# Designing a minibinder against a WhiB family regulator

The target is a WhiB family transcriptional regulator from Streptomyces.

Target sequence: MSTRGIGTDKTPDWRDQAVCRTRNPELWFPRGTTTDPDILQAEQAKATCRSCPVRMTCALWAIDQRIPDGIMGGLSPVQRTNIARRKKSERARELAVQAAWARDIRQPLVEAYLARTVQGDNGHVWWRLQKTSVVVAGRTLTPAQLAFEVGYGRPPEGHVKAICGQPHCSAPEHLADGQMRWDRDHMAAAA

Starting binder sequence: QFSPDFQTFLKIRNKMRRRRKIAAGIPLTPQDEASRPDDLSDDEIADALDENPIVAAYIAQPLAA

Folding the sequences together gives this model.
């Protein structure tokens, strides 16, 4: 075994596998973070990073190097800075990166729900818009379907209905899907 | 079960609702008294404000009505 005196190392660079290397690099560097085009550009870059085979390697490298700009490893500069500040070991950073990726997939649903609802009395939540269909992340949802997925973190199985006595309530804690109602009825029957 | 981020949101919402009622001099209901506002440590609340998208968006909303 000899590694001494090597003038160059031909170890493959993980960057050669990055999906963004074959795309317009400008797409990963939005000019700002506040306008609708900047937000959409960042989301498109993140979506492309989700298919990148080296996305974790890229994320951890950008965090370690404190790269100040650009979408890297599917993360914004703010996301990378927050992870670097709060998590010090590579394992802790890996877990935080995975959590940030999962949060970004979930975020559009949460934002759509909160923008269209208002808190009422007794834990109820009311839909505040006349339009009762929501298009988010390429999906068309009813208020109940959206609220259910926000609260339970999964799509509903069967029809979603309020169980609080207010049929228009969109509070996740007042909603049940068809499977939950079936389970309740069968547990009660078994008793 | 509710997703973990929604469970944390519910606890924070209940805590803030109790604080708002107390500050406004509105009497607490038996349901308000039954809710346990100290289920979360200060560290857990700080983490939620930074990392929980439901909590962050809720705090940004007007607290009217």
């Amino acid at each position: 075994m000899s590694t001494r005196g090597i003038g160059t190392d031909k170890t493959p660079d993980w960057r050669d596998q990055a999906v963004c290397r074959t795309r317009n690099p400008e797409l990963w560097f939005p000019r700002g973070t506040t306008t609708d085009p900047d937000i959409l550009q960042a989301e498109q870059a993140k979506a492309t990073c989700r298919s990148c085979p080296v996305r974790m390697t890229c994320a951890l490298w950008a965090i370690d190097q404190r790269i100040p700009d650009g979408i890297m490893g599917g993360l914004s500069p703010v996301q990378r800075t927050n992870i670097a500040r709060r998590k010090k070991s590579e394992r802790a950073r890996e877990l935080a990166v995975q959590a940030a990726w999962a949060r970004d997939i979930r975020q559009p649903l949460v934002e759509a729900y909160l923008a269209r609802t208002v808190q009422g009395d007794n834990g109820h939540v009311w839909w505040r818009l006349q339009k009762t269909s929501v298009v988010v992340a390429g999906r068309t949802l009813t208020p109940a379907q959206l609220a259910f997925e926000v609260g339970y973190g999964r799509p509903p199985e069967g029809h979603v209905k309020a169980i609080c006595g207010q049929p228009h309530c969109s509070a996740p804690e007042h909603l049940a899907d068809g499977q939950m109602r079936w389970d309740r009825d069968h547990m009660a029957a078994a008793a | 079960q509710f997703s973990p981020d929604f469970q944390t949101f519910l606890k924070i919402r209940n805590k803030m609702r109790r604080r708002r009622k107390i500050a406004a001099g509105i009497p607490l209901t038996p349901q308000d008294e039954a809710s346990r506002p100290d289920d979360l440590s200060d560290d857990e609340i700080a983490d939620a404000l930074d990392e929980n998208p439901i909590v962050a968006a809720y705090i940004a909303q007007p607290l009217a009505a």

All structures and binding outcomes here come from computed models of the complex, not from measurements.

## The binder's N-terminal loop and first helix

Q: Does Phe6Leu/Asp50Glu/Ala65Leu reduce the starting binder's affinity for the target?

A: Yes, predicted affinity falls, so the starting design remains the parent, the best design so far. Binder Phe6, in helix 1, rests against target Gly151 and Pro172. Binder Asp50, in helix 3, forms a salt bridge with target Arg86, while the binder's terminal Ala65 has no stable contact. The variant cannot be placed reliably. Losing the aromatic ring may cost packing, but no swap is tested alone here.

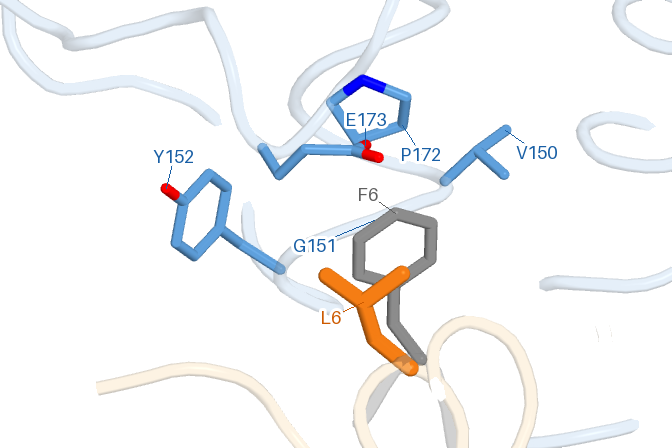
Phe6Leu near target Gly151 and Pro172, with the old side chain gray, the new one orange and target residues blue. Dashes in these pictures mark polar contacts in a single prediction; the text counts only contacts that most of the models share.

Q: Would Phe2Trp be preferred over the parent for engaging the target?

A: No, the parent is predicted to bind better. Phe2, in the binder's opening loop, nestles against target Gly151, Tyr152, Pro172 and Glu173. With tryptophan, no dependable binding arrangement emerges. Aromatic character alone seems insufficient, perhaps because the larger ring system does not fit.

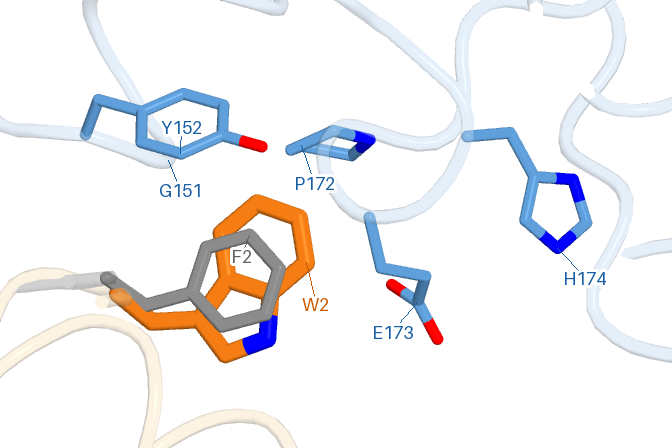
Phe2Trp beside target Gly151, Tyr152, Pro172 and Glu173.

Q: What effect does Phe2Pro have on affinity?

A: Predicted affinity decreases, and the parent stays. The binder's placement again becomes uncertain. Proline restricts the backbone and lacks a broad, flat face. Together with the tryptophan result, this suggests that the patch suits phenylalanine's particular size and shape.

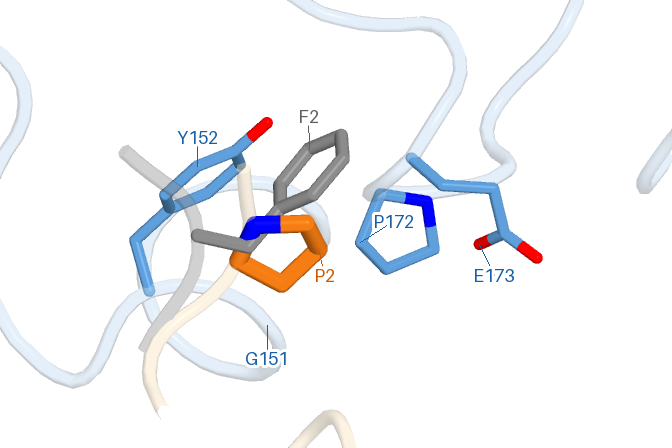
Phe2Pro beside target Gly151, Tyr152, Pro172 and Glu173.

Q: Does Arg13Asn weaken binding?

A: No, predicted affinity rises greatly, and this variant becomes the parent. In helix 1, binder Arg13 formed a salt bridge with target Glu173; the shorter, neutral asparagine hydrogen-bonds to target Gln119 as the binder shifts. Binder Phe9 and Arg17 now meet target Leu114 and Gln119, respectively, and binder Gln31 bonds to the backbone of target Gly123. Binder Glu51 and Ile54 lose their contacts with target Arg103 and Val110. The gain may reflect this overall repositioning more than any single bond.

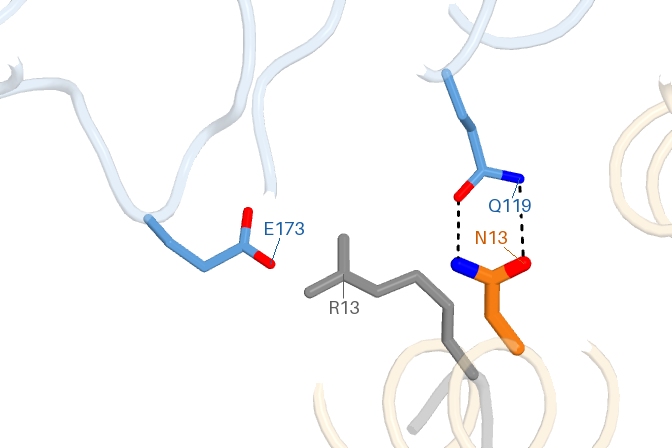
Arg13Asn with target Gln119 and Glu173.

## The N-terminal region and fourth helix

Q: Would Asp5Arg/Ile54Val be favored over the parent?

A: No, the parent binds far better in the models and is kept. Binder Asp5, in helix 1, pairs with target Arg106, and binder Ile54, in helix 4, lies against target Glu111 and Leu114. The variant has no trustworthy docked position. Arginine would bring like charges together and valine would offer less packing surface, so either could contribute.

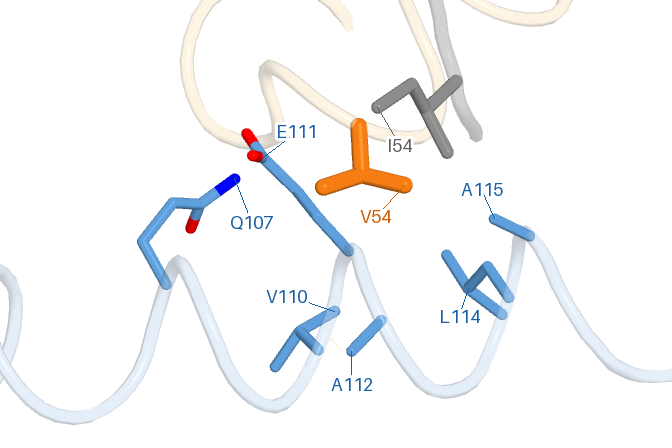
Ile54Val, with the variant laid onto the parent's pose, near target Val110, Glu111 and Leu114.

Q: How does Phe2Tyr/Asn13Gly/Gln31Met affect affinity?

A: Computed affinity drops sharply, so the swaps are discarded. The complex is too uncertain to show new contacts. Tyrosine adds a hydroxyl at a binder position already sensitive to change. Glycine removes the side chain bonded to target Gln119 and may loosen helix 1. Methionine, in helix 2, cannot donate glutamine's hydrogen bond to target Gly123. Any of these could matter.

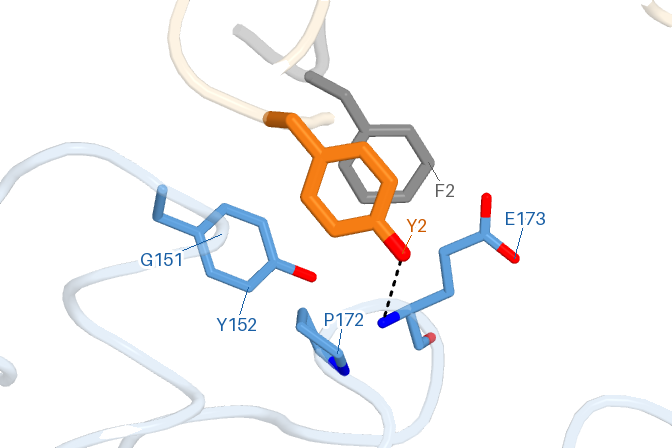
Phe2Tyr beside target Gly151, Tyr152, Pro172 and Glu173.

Q: Does Tyr58Leu/Gln61Arg lower affinity?

A: No, affinity is predicted to increase, and both helix 4 swaps are carried forward. Binder Tyr58 touched target Leu114, Thr117 and Gln119; leucine keeps only the hydrophobic contact with Leu114. Binder Gln61 touched target Val118 and bonded to the backbone of Thr117 and Gln119. The longer arginine hydrogen-bonds to target Tyr113 and Thr117 and lies across Leu114, Thr117, Val118, Gln119 and Val125.

The binder also shifts. Its Lys21 gains a salt bridge with target Asp121, and its Pro62 a backbone bond with target Gln119, while its Phe6, Phe9 and Arg17 lose some packing. Arginine's reach may help, but the swaps cannot be credited separately.

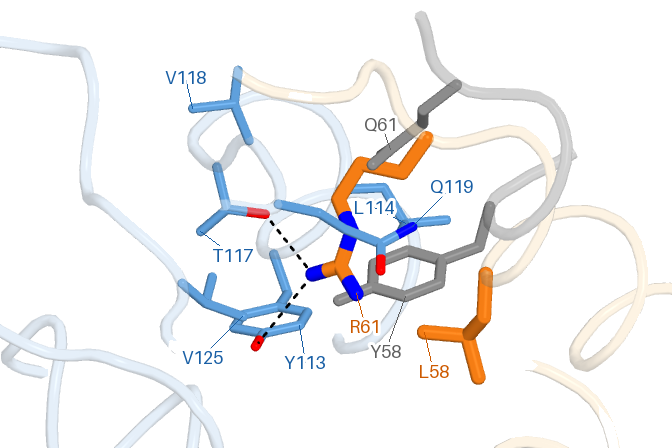
Gln61Arg and Tyr58Leu, with the old binder laid onto the new pose, near target Tyr113, Leu114, Thr117 and Gln119.

Q: Would Phe2Val/Ser3Leu/Arg61His engage the target better than the parent?

A: No, it is expected to bind far worse, and the parent stays. No convincing complex is found. Valine removes the ring beside target Tyr152. Binder Ser3 hydrogen-bonds to target Arg106 and Gly151, and leucine lacks its hydroxyl. Histidine has less reach than arginine toward the target strand around Thr117. The individual costs are unresolved.

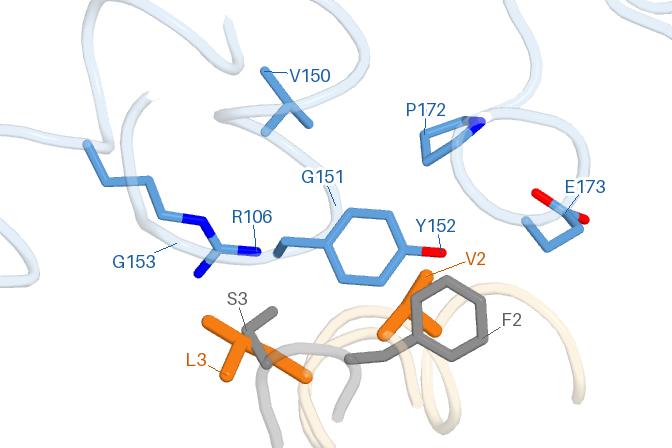
Ser3Leu and Phe2Val near target Arg106, Gly151, Tyr152 and Glu173.

Q: What does Phe6Tyr/Asn13Arg/Asn52Asp do to affinity?

A: Modelled affinity increases, making this the parent. Binder Tyr6 preserves phenylalanine's packing against target Gly151, Pro172 and Glu173 and adds a hydrogen bond to Glu173. Binder Arg13 trades the bond to target Gln119 for its original salt bridge with Glu173. In a binder loop, Asn52 had no lasting contact, but Asp52 meets target Arg103, whose positive charge may suit it. Binder Lys21 loses its bridge to target Asp121.

This trial reverses the earlier, strongly favorable Arg13Asn. Arginine may suit the altered binder, or the other swaps may outweigh its cost.

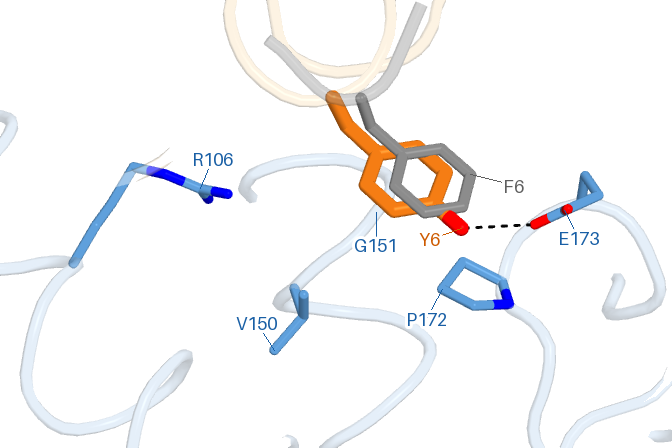
Phe6Tyr beside target Gly151, Pro172 and Glu173.

## The acidic third helix and outlying positions

Q: Does Arg36Met/Pro37Lys/Ile59Met reduce affinity?

A: No, predicted affinity holds steady, and the parent is retained. Binder positions 36 and 37, in helix 2, and 59, in helix 4, make no persistent target contact before or after, which probably explains their tolerance. Binder Ile54 and Leu58 lose packing against target Gln107 and Leu114 without evident cost.

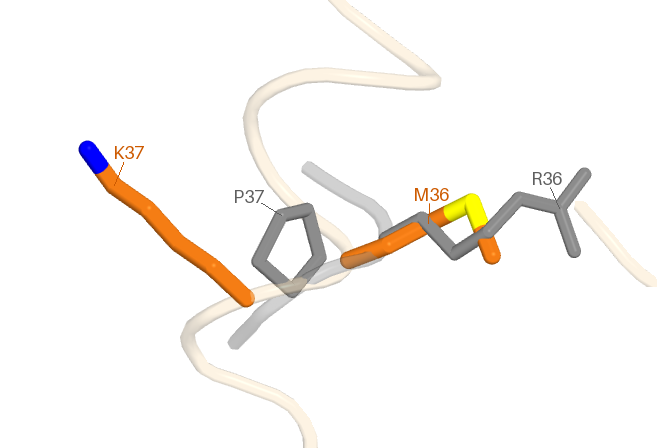
Arg36Met and Pro37Lys, with no target residue close enough to draw.

Q: Would Asp50Glu alone be preferred over the parent?

A: No, neither is predicted to bind better, so aspartate stays. Both acids form a salt bridge with target Arg86, suggesting that charge matters more than length here. This hints that the other swaps caused the first trial's loss, although that parent was different.

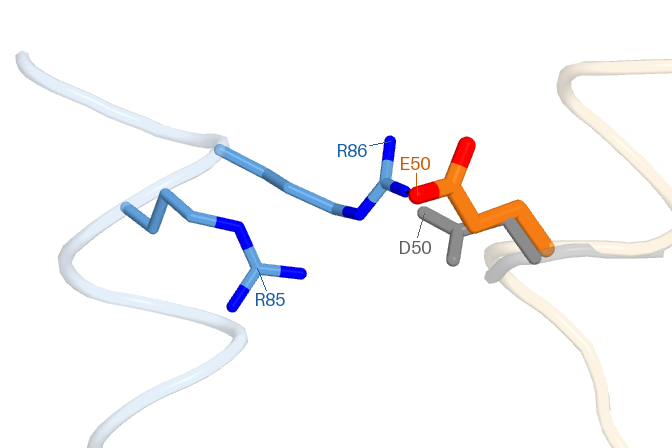
Asp50Glu beside target Arg85 and Arg86.

Q: How does Arg17Gln change affinity?

A: It has no discernible effect on computed affinity and is not kept. Binder Arg17, in helix 1, once touched target Gln119, but in this parent neither it nor glutamine holds a target contact. Its charge appears dispensable.

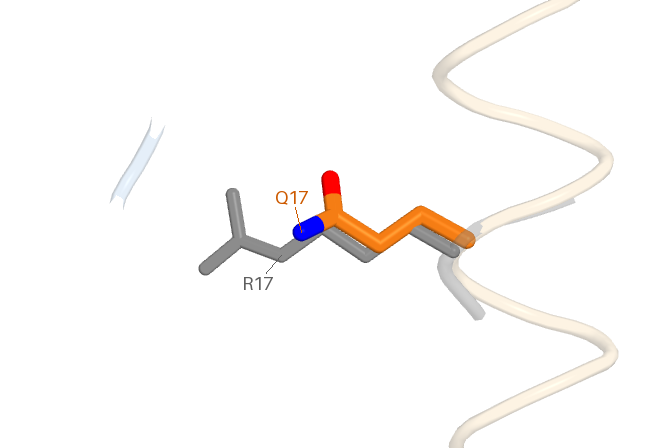
Arg17Gln, with no target residue near enough to show.

Q: Does combining the two as Arg17Gln/Asp50Glu weaken binding?

A: No, modelled binding is about the same, and the parent stays. Binder Gln17 remains unengaged, while binder Glu50 bridges to target Arg85 as well as Arg86. Binder Asp47 and Glu51 also gain bridges to Arg86. Extra ion pairs may add little because charged groups give up favorable contact with water to form them.

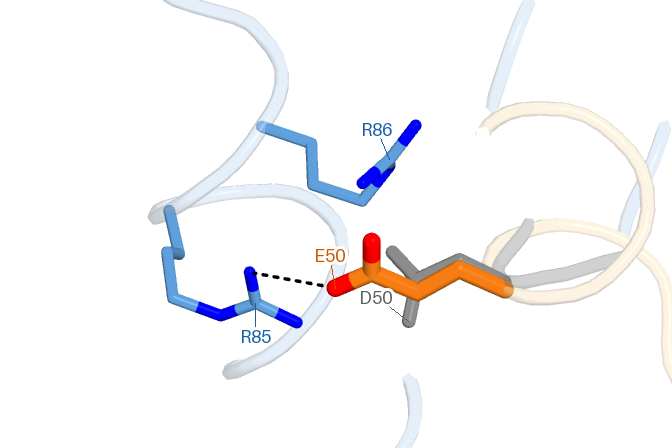
Asp50Glu with target Arg85 and Arg86.

## The binder's third and fourth helices

Q: Would Arg61Ile be favored over the parent?

A: No, the predictions favor neither, and arginine is retained. Binder Arg61 touches target Leu114 and hydrogen-bonds to Thr117. Isoleucine loses that bond but sits against target Tyr113, Leu114, Thr117, Val118 and Gln119. Binder Pro62 regains its backbone bond to target Gln119, while binder Ser3 loses its bond to target Arg106. Nonpolar packing may make up for the lost polar contacts.

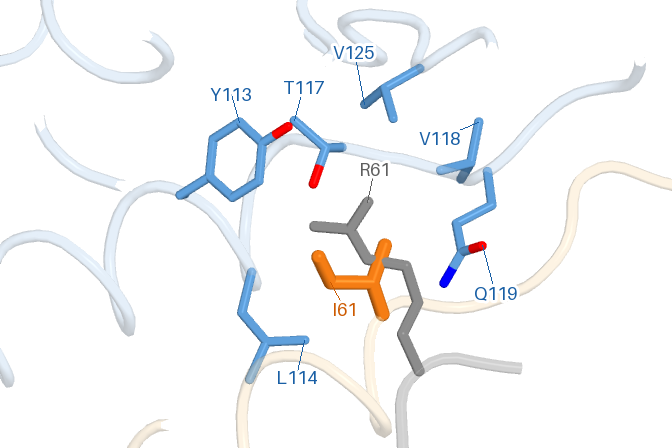
Arg61Ile among target Tyr113, Leu114, Thr117, Val118 and Gln119.

Q: What effect does Arg36Met/Glu51Asp have on affinity?

A: Predicted affinity is essentially unchanged, and neither swap is adopted. Binder position 36 still has no stable partner. In helix 3, binder Asp51 keeps glutamate's packing against target Arg86 and adds a salt bridge. Again, more pairing with this arginine brings no apparent benefit.

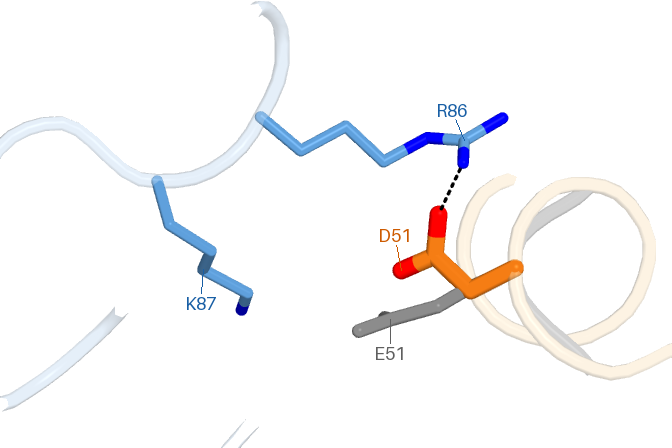
Glu51Asp near target Arg86 and Lys87.

Q: Does Pro62Phe reduce affinity?

A: No, predicted affinity increases, and the swap is kept. At this helix 4 position, both residues only graze target Gln119, so direct contacts do not explain the gain. Nearby, binder Arg61 gains a bond to the backbone of target Thr117, and binder Ala65 meets target Gln119 as binder Leu63 and Ala64 lose contacts with it. Removing proline's constraint may let the tail settle differently.

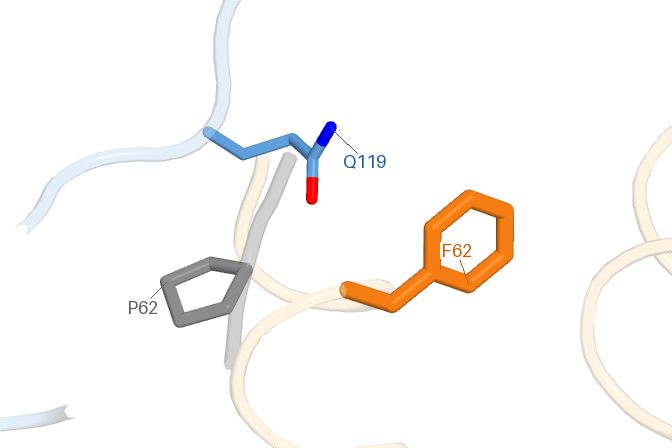
Pro62Phe near target Gln119, with the old binder laid onto the new pose.

## The whole interface

The best design carries Phe6Tyr/Asn52Asp/Tyr58Leu/Gln61Arg/Pro62Phe. It is predicted to bind far better than the start, with a confidently modelled interface.

Final binder sequence: QFSPDYQTFLKIRNKMRRRRKIAAGIPLTPQDEASRPDDLSDDEIADALDEDPIVAALIARFLAA

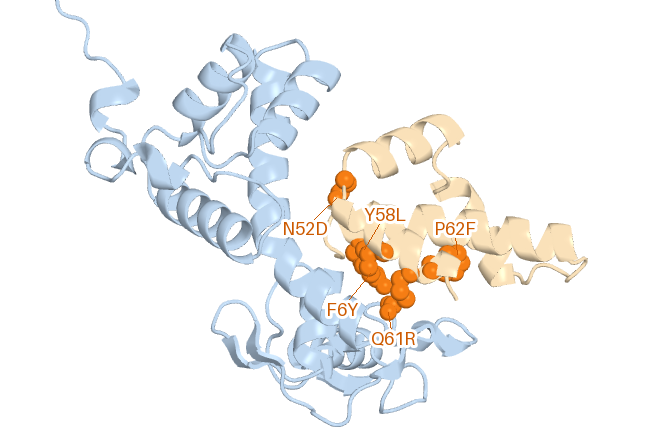
The final complex, with the target pale blue, the binder pale orange and side chains that differ from the start as orange spheres.

The predictions favor aromatic rings against the target patch formed by Gly151, Tyr152, Pro172 and Glu173: phenylalanine at binder position 2 and tyrosine at 6, though tyrosine was never tested alone. Binder Ser3 supplies hydrogen bonds nearby, and Asp5 complements target Arg106. Binder Arg13 pairs with target Glu173, although asparagine was much preferred in the starting design.

Acids at binder positions 50 to 52 face target Arg85, Arg86, Lys87 and Arg103. Hydrophobic binder Ile54 and Leu58 cover the target helix around Val110 and Leu114. Binder position 61 accepts arginine or isoleucine beside target Thr117, and position 62 favors phenylalanine over proline.

The models argue against tryptophan or proline at binder position 2. Less directly, through combined swaps, they caution against removing Ser3's hydroxyl or reversing Asp5's charge. Extra salt bridges to target Arg86 and swaps at binder positions 17, 36, 37 and 59 offer no predicted gain.